# A minibinder for an Azospirillum response regulator

Our target was a response regulator from Azospirillum, or possibly one domain of it. The site was a largely hydrophobic helical surface, bordered by acidic side chains and a proline-containing loop.

The target sequence: MERAVPPSVHIIIAEDEALAVMALQEALERAGYRVTVTHNGLRALDAERHDPADVLLTDLCMPQLGGAELIRQIRARRPGLPVVVMTGSPPPGGKDELQAQDPGQMEILIKPLDPANVVRTITTILTISS

The starting minibinder, 88 residues long: MRRYAEVEVRSRNRRAAGVASLTDDYVVLASLSDDGTLTVRLVDRTGRISSSYLDLLASVAARALADGPLPFERLPDGRVRAVAARRR

Predicted complex (target, then binder):
């Protein structure tokens, strides 16, 4: 059941696996978020340029433009953009390797994901970032 | 920890029979009976997918297969797999 909708928070998902992204989209939309799905980092950059995100939800291992490079390029234009990373293989230095001195919030979720945890993490990161 | 989730749906897509999907995290197996019942099994390859996520993935896969095409290719043994990086 959807409640009356305030202006929607916009999440861009960068995930190359089709079923995973469809599942995440469904979970986030049921939570009241507006979701744009992209399947690689280049598409995520284009989507964010045309429809700014409030949170980037990205995989690290993607073709064309990996998540680490996506984060770096998006934050060069949008300093402080909150990012939630999904990965099966977190970087050895943790999120510090991905932050590159950016002041934005970042959380890393280890695959396999739990949709309820993804939704909770997104909600929390938006609260801290506002 | 469940190793798979299974969903049955009515399918209008007659081409959904024998679908398989290979990813790092899970495999999608689909069979279509003569009466139009599509059975989709989503198999956890990691042993660590939560039951709620496995159920969601199976449900999403079943709806996508029943209502319209995911990009698929037929394997030599008659199974079908999803090819997310390739379109026809």
């Amino acid at each position: 059941m959807e409640r009356a909708v305030p202006p929607s928070v916009h999440i861009i998902i960068a995930e190359d696996e089709a079923l995973a992204v469809m599942a995440l989209q469904e979970a986030l939309e049921r939570a009241g978020y507006r979701v744009t799905v992209t399947h690689n980092g280049l598409r995520a950059l284009d989507a964010e340029r045309h429809d700014p995100a409030d949170v980037l939800l990205t995989d690290l291992c993607m073709p064309q433009l990996g998540g680490a490079e996506l984060i770096r390029q998006i934050r060069a234009r949008r300093p402080g953009l909150p990012v939630v990373v999904m990965t099966g293989s977190p970087p050895p230095g943790g999120k510090d390797e991905l932050q590159a001195q950016d002041p934005g919030q970042m959380e890393i979720l280890i695959k396999p994901l739990d949709p309820a945890n993804v939704v909770r993490t997104i909600t929390t990161i938006l609260t801290i970032s506002s | 920890m469940r190793r798979y989730a299974e969903v049955e749906v009515r399918s209008r897509n007659r081409r959904a029979a024998g679908v398989a999907s290979l990813t790092d995290d899970y495999v999608v197996l689909a069979s279509l009976s003569d009466d139009g019942t599509l059975t989709v099994r989503l198999v956890d390859r990691t042993g660590r997918i939560s039951s709620s996520y496995l159920d969601l993935l199976a449900s999403v896969a079943a709806r996508a297969l029943a209502d319209g095409p995911l990009p698929f290719e037929r394997l030599p043994d008659g199974r079908v797999r999803a090819v997310a990086a390739r379109r026809r």

All structures and binding effects here were computed, not measured, and may be mistaken.

At the outset, the binder's helix lay across target Leu19, Met22, Ala23 and Pro115, while a binder loop rested on target Pro112. Target Glu17 and Glu26 offered polar partners on either side. A script made each variant by placing substitutions in the template, meaning the best design so far.

## The acidic borders and the binder's helix

The first variant changed binder Tyr26 to Lys, Arg63 to Lys and Ala84 to Val. Tyr26, on a strand, had hydrogen-bonded to target Glu17 and leaned on Leu19. Helical Arg63 had formed a salt bridge with target Glu26, and Ala84 had grazed target Asp16 and Ala18. Predicted affinity was far lower, and the binder could not be placed reliably. Losing the tyrosine's ring and hydroxyl may have mattered, but any of the three could have been responsible.

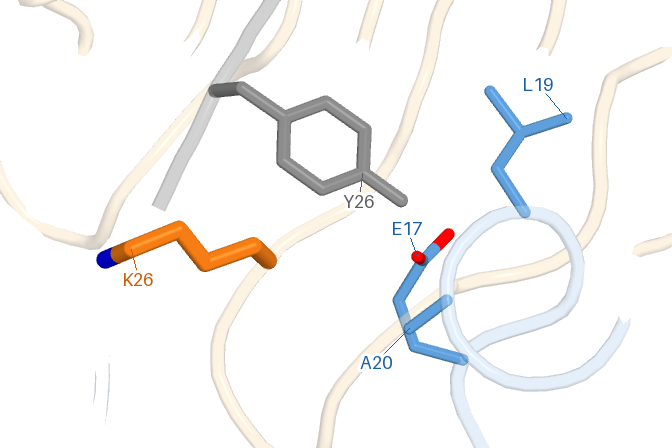
Binder Tyr26 to Lys is overlaid on the template's pose, with the old side chain gray, the new one orange, and target Glu17, Leu19 and Ala20 blue. Here and below, any dashes link polar atoms that lie close in one sampled model; the text goes by what most predictions agree on, which may be fewer bonds.

Next came binder Ser50 to Thr, in a loop brushing target Asp114, and Ala82 to Leu, at a strand position without a regular target partner. This pair came out far behind in the prediction. No dependable binding arrangement emerged, which such sparse contacts did not explain.

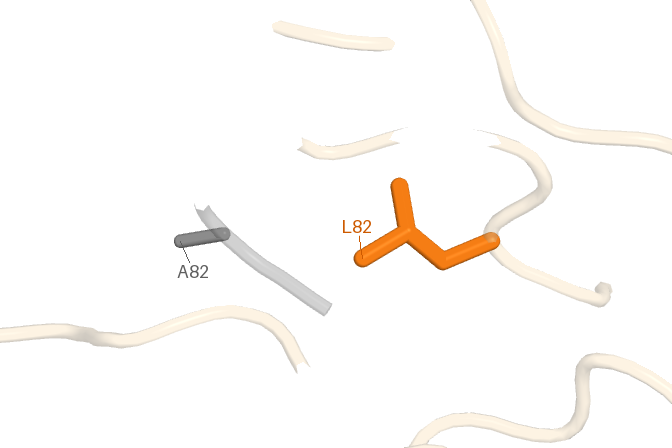
Binder Ala82 to Leu is overlaid on the template's pose, with no target residue close enough to draw.

Another variant combined binder Tyr26 to Phe, beside target Glu17 and Leu19, with Ile49 to Gln, where the loop met target Pro112. It underperformed badly in silico, leaving the binder's position uncertain. Phenylalanine lacks the hydroxyl for the hydrogen bond, and glutamine is a more polar neighbor for a proline ring, so either could have hurt.

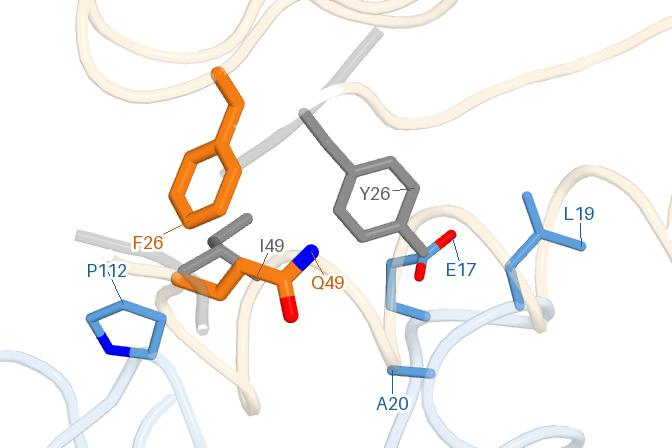
Binder Tyr26 to Phe and Ile49 to Gln are overlaid on the template's pose beside target Glu17, Leu19, Ala20 and Pro112.

In the binder's helix, Tyr53 went to Phe, Leu56 to Tyr and Ala61 to Met. Tyr53 had covered target Leu113 and Pro115, Leu56 had met target Ala23, Glu26 and Pro115, and Ala61 had touched target Leu19. The result was a large predicted loss, with no trustworthy complex. Two larger side chains may have crowded the interface, though the missing hydroxyl could also have contributed.

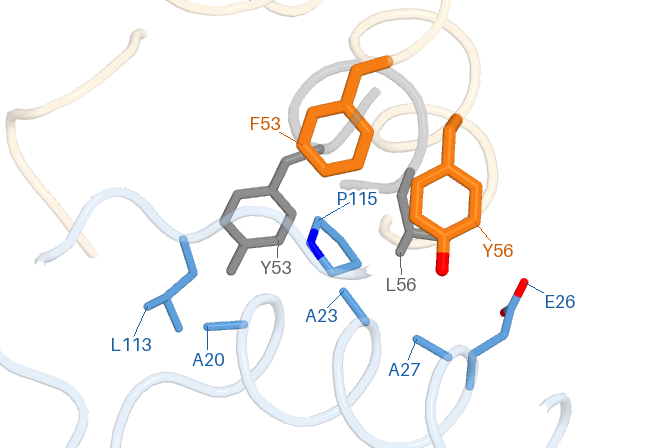
Binder Tyr53 to Phe and Leu56 to Tyr are overlaid on the template's pose near target Ala23, Glu26, Leu113 and Pro115.

## Around the interface's edge

Binder Glu8 to Arg and Ser11 to Thr altered the first strand and a loop, where neither residue had consistently reached the target. Together they were predicted to diminish binding sharply. The binder had no reliable placement, and the contacts gave no reason why.

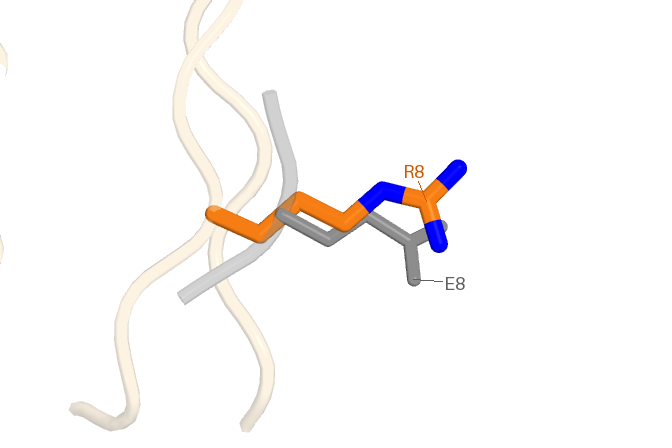
Binder Glu8 to Arg is overlaid on the template's pose, with no target residue nearby.

Binder Ala84, on a strand skimming target Asp16 and Ala18, was then changed to Pro. Predicted affinity hardly moved. Proline kept no lasting contact, suggesting that those light touches were dispensable.

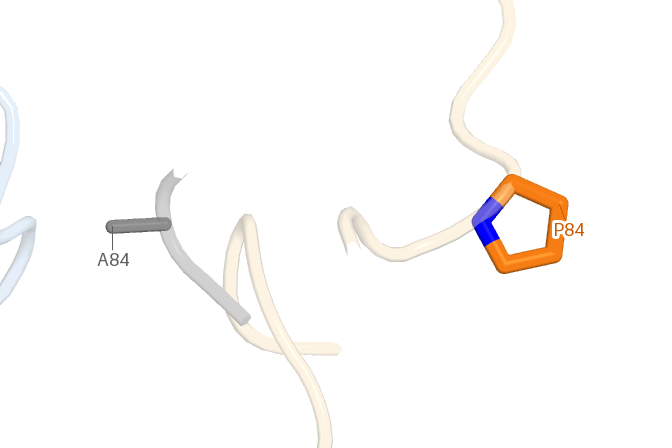
Binder Ala84 to Pro appears with the old binder overlaid on the new pose and no target residue nearby.

Binder Ser31 to Arg put a charge on a strand position that had not engaged the target. The variant tied with the template in silico. Arginine found no partner either, probably explaining the indifference.

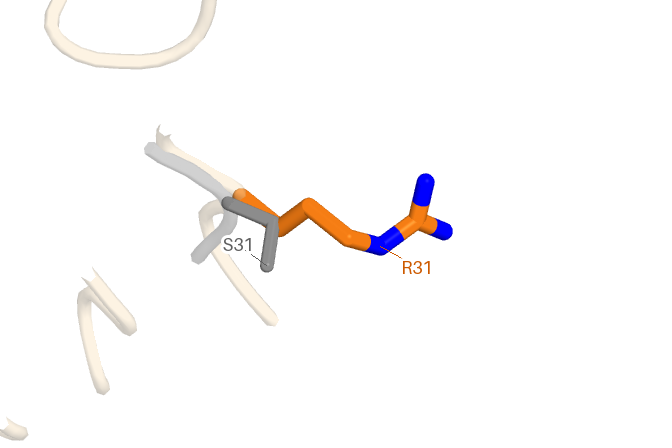
Binder Ser31 to Arg is shown with no target residue within drawing range.

## The loops and neighboring strands

Two binder loops changed together: Ser50 to Thr, lightly touching target Asp114, and Pro69 to Arg, where there had been no stable contact. This variant came out ahead in the prediction and became the template. Thr50 still only brushed target Asp114, while Arg69 just reached target Met22. Those faint contacts did not reveal which substitution helped.

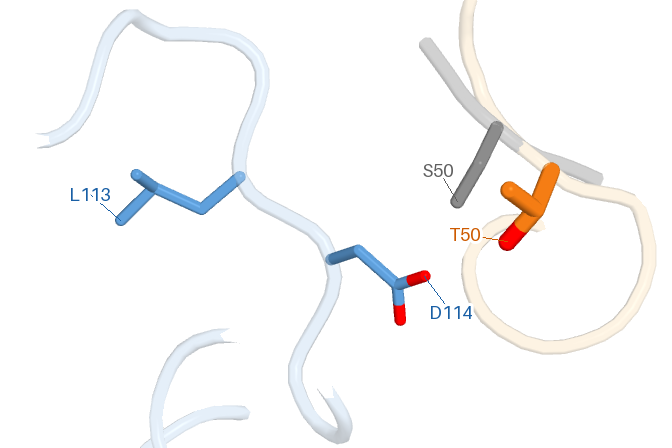
Binder Ser50 to Thr is shown beside target Leu113 and Asp114.

On that template came binder Asp25 to Tyr in a loop, with Leu42 to Val and Ala82 to Leu on strands. Only Leu42 had touched the target, glancing off Leu19. Predicted affinity was higher, and all three were carried forward. Tyr25 lay against target Lys111 and Pro112, while Val42 and Leu82 had no persistent contacts. Hydrogen bonds also appeared from binder Tyr26 to the target Ala20 backbone and from binder Thr50 to target Asp114. The added ring or a subtle reseating may have helped. Notice that the template now held both Thr50 and Leu82, the pair that had fared so poorly earlier, so their effect apparently depended on context.

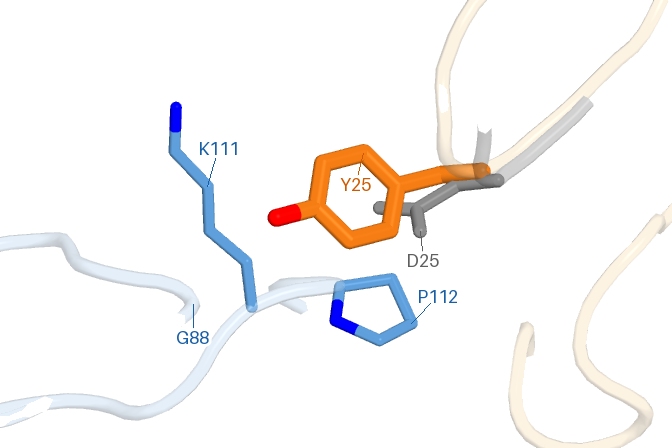
Binder Asp25 to Tyr is shown with target Gly88, Lys111 and Pro112.

Binder Pro71 to Glu changed a strand residue with no sustained target contact. It was predicted to boost binding and joined the template. Glu71 did not engage the target, but binder Leu82 now settled against target Leu19. Perhaps removing proline's backbone constraint let the strands adjust.

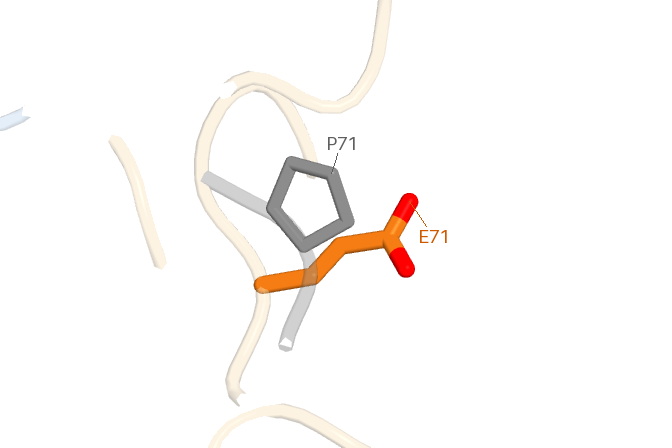
Binder Pro71 to Glu is shown with no target residue close by.

In the binder's tail, Arg87, which had no regular target partner, became His. The prediction was essentially unchanged, and the template stayed. Histidine also remained unengaged, so this position probably mattered little.

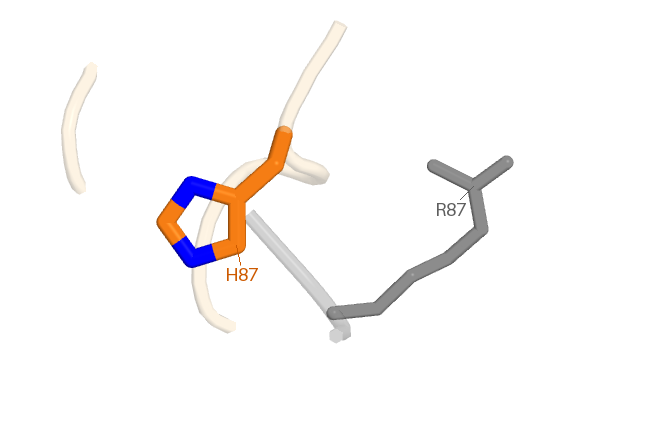
Binder Arg87 to His appears with the old binder overlaid on the new pose and no target residue in range.

Binder Arg69 to Phe revisited the loop grazing target Met22. It brought neither a predicted gain nor a loss and was not kept. The ring only skimmed that methionine, presumably too lightly to benefit from being hydrophobic.

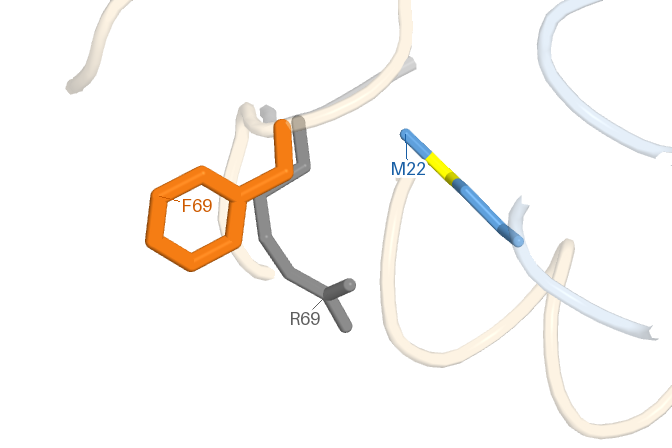
Binder Arg69 to Phe is shown beside target Met22.

Then came binder Thr50 to Tyr, Tyr53 to Phe and Arg63 to Tyr. On the target, the old residues had respectively brushed Asp114, covered Leu113 and Pro115, and paired with Glu26. Predicted affinity was much lower, with no credible placement. Tyrosine could not preserve the salt bridge, which was one plausible cause. Phe53 had also now appeared in two large losses, though never alone.

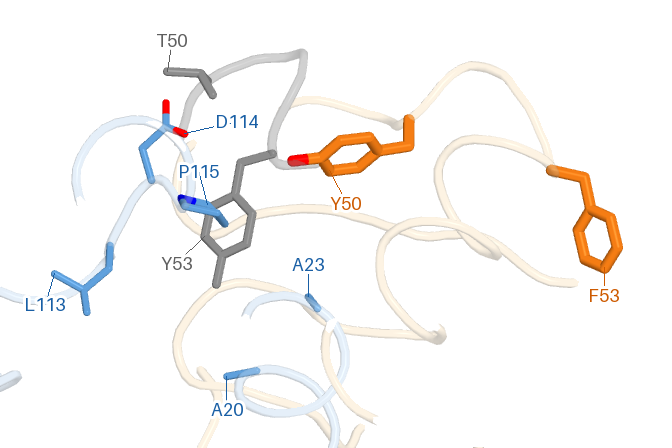
Binder Tyr53 to Phe and Thr50 to Tyr are overlaid on the template's pose near target Leu113, Asp114 and Pro115.

Binder Tyr25 to Asp and Thr50 to Ser restored two starting residues, alongside Ser52 to Ala in the helix. Tyr25 had rested on target Lys111 and Pro112, and the others had grazed target Asp114. The variant finished level in the prediction, leaving the template unchanged. Asp25 still met target Pro112 and Ser50 still brushed target Asp114, while Ala52 lost contact. This argued against crediting Tyr25 or Thr50 alone for the earlier gains.

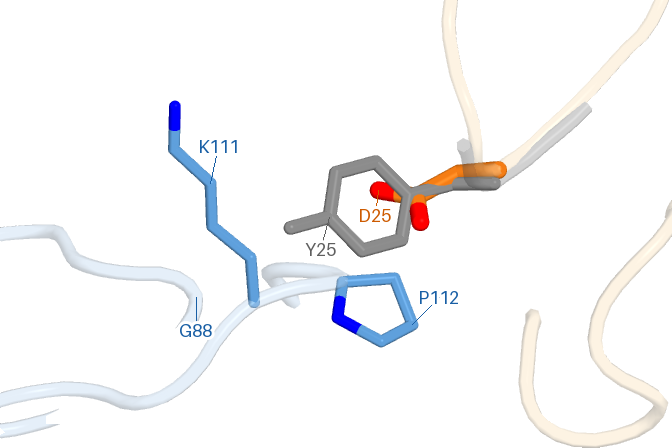
Binder Tyr25 to Asp is shown with target Gly88, Lys111 and Pro112.

## The patch around target Leu19 and Met22

Binder Leu57 to Met and Val60 to Ile in the helix accompanied Leu70 to Tyr on a strand. All three had pressed against target Leu19, with Val60 also meeting target Met22 and Ala23, and Leu70 target Ala18 and Met22. The variant fell far behind in the prediction. Met57 and Ile60 kept their partners, and binder Ala64 gained target Met22. However, binder Tyr70 and Leu82 lost target Leu19, and binder Leu56 lost target Pro115. Extra bulk may have disturbed a close fit.

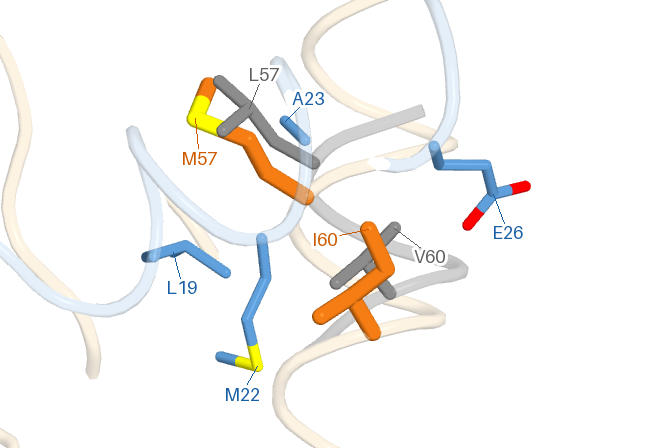
Binder Val60 to Ile and Leu57 to Met are shown against target Leu19, Met22, Ala23 and Glu26.

Binder Arg69 to Ala shortened the loop side chain at the fringe of target Met22. Predicted affinity held steady, and the template kept arginine. Alanine retained the faint contact. Since Arg, Phe and Ala performed alike, any earlier benefit here may have come from removing proline.

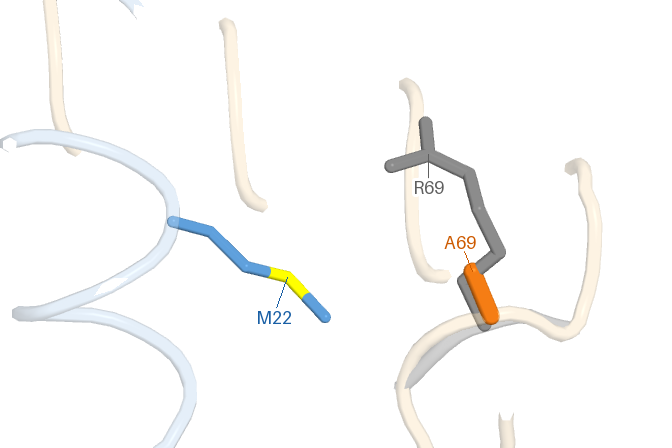
Binder Arg69 to Ala is shown next to target Met22.

Binder Leu56 to Tyr was paired with Leu70 to Asp. Leu56 had contacted target Ala23, Glu26 and Pro115, and Leu70 target Ala18, Leu19 and Met22. The combination greatly underperformed in silico. Tyr56 lost target Glu26, and Asp70 held none of the leucine's contacts. Binder Ala64 reached target Met22, and binder Ala84 reached target Ala18 and His39, suggesting a shifted fit. A charge probably suited this hydrophobic patch poorly, although Tyr56 had also featured in an earlier large loss.

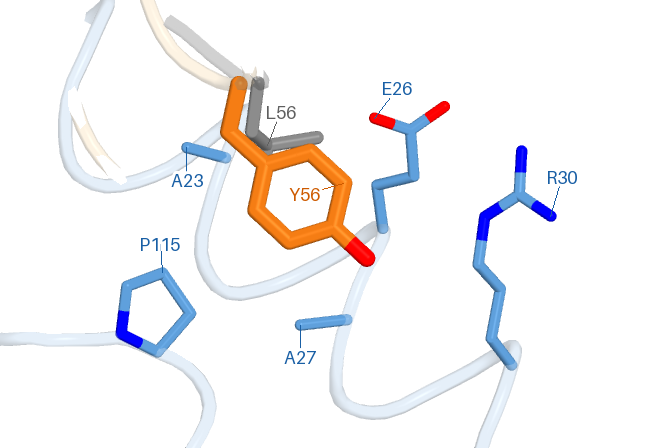
Binder Leu56 to Tyr is shown with target Ala23, Glu26, Ala27, Arg30 and Pro115.

## The whole interface

The best design carried Asp25 to Tyr, Leu42 to Val, Ser50 to Thr, Pro69 to Arg, Pro71 to Glu and Ala82 to Leu. Its predicted affinity was far higher than the starting binder's, and its interface was modelled with confidence.

Its sequence: MRRYAEVEVRSRNRRAAGVASLTDYYVVLASLSDDGTLTVRVVDRTGRITSSYLDLLASVAARALADGRLEFERLPDGRVRLVAARRR

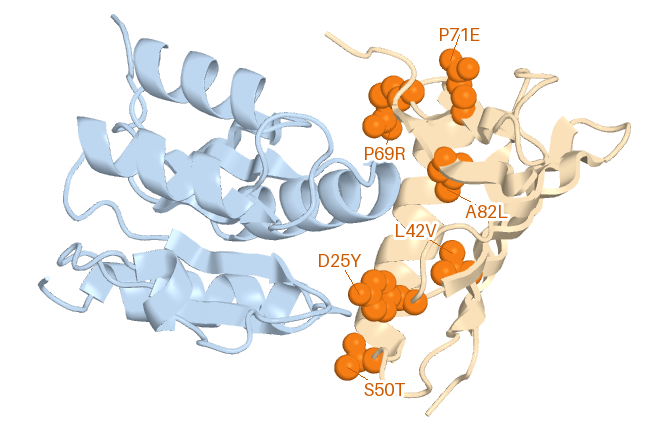
The final complex shows the target in pale blue and the binder in pale orange, with side chains that differ from the start as orange spheres.

What did this target want from a binder? The predictions favored compact hydrophobic side chains around target Leu19, Met22 and Ala23, supplied by binder Leu56, Leu57, Val60, Ala61, Leu70 and Leu82. They favored keeping binder Arg48 and Ile49 against target Pro112, and the Tyr53 ring over target Leu113 and Pro115. At the acidic borders, the preferred designs retained binder Tyr26 as a hydrogen-bond donor to target Glu17 and binder Arg63 as a positive partner for target Glu26.

Binder positions 25, 69 and 87 tolerated alternatives, and replacing the two peripheral prolines accompanied predicted gains. The predictions disfavored variants that enlarged the central side chains, put a charge on the hydrophobic patch or altered the glutamates' partners, though those warnings all came from combined substitutions.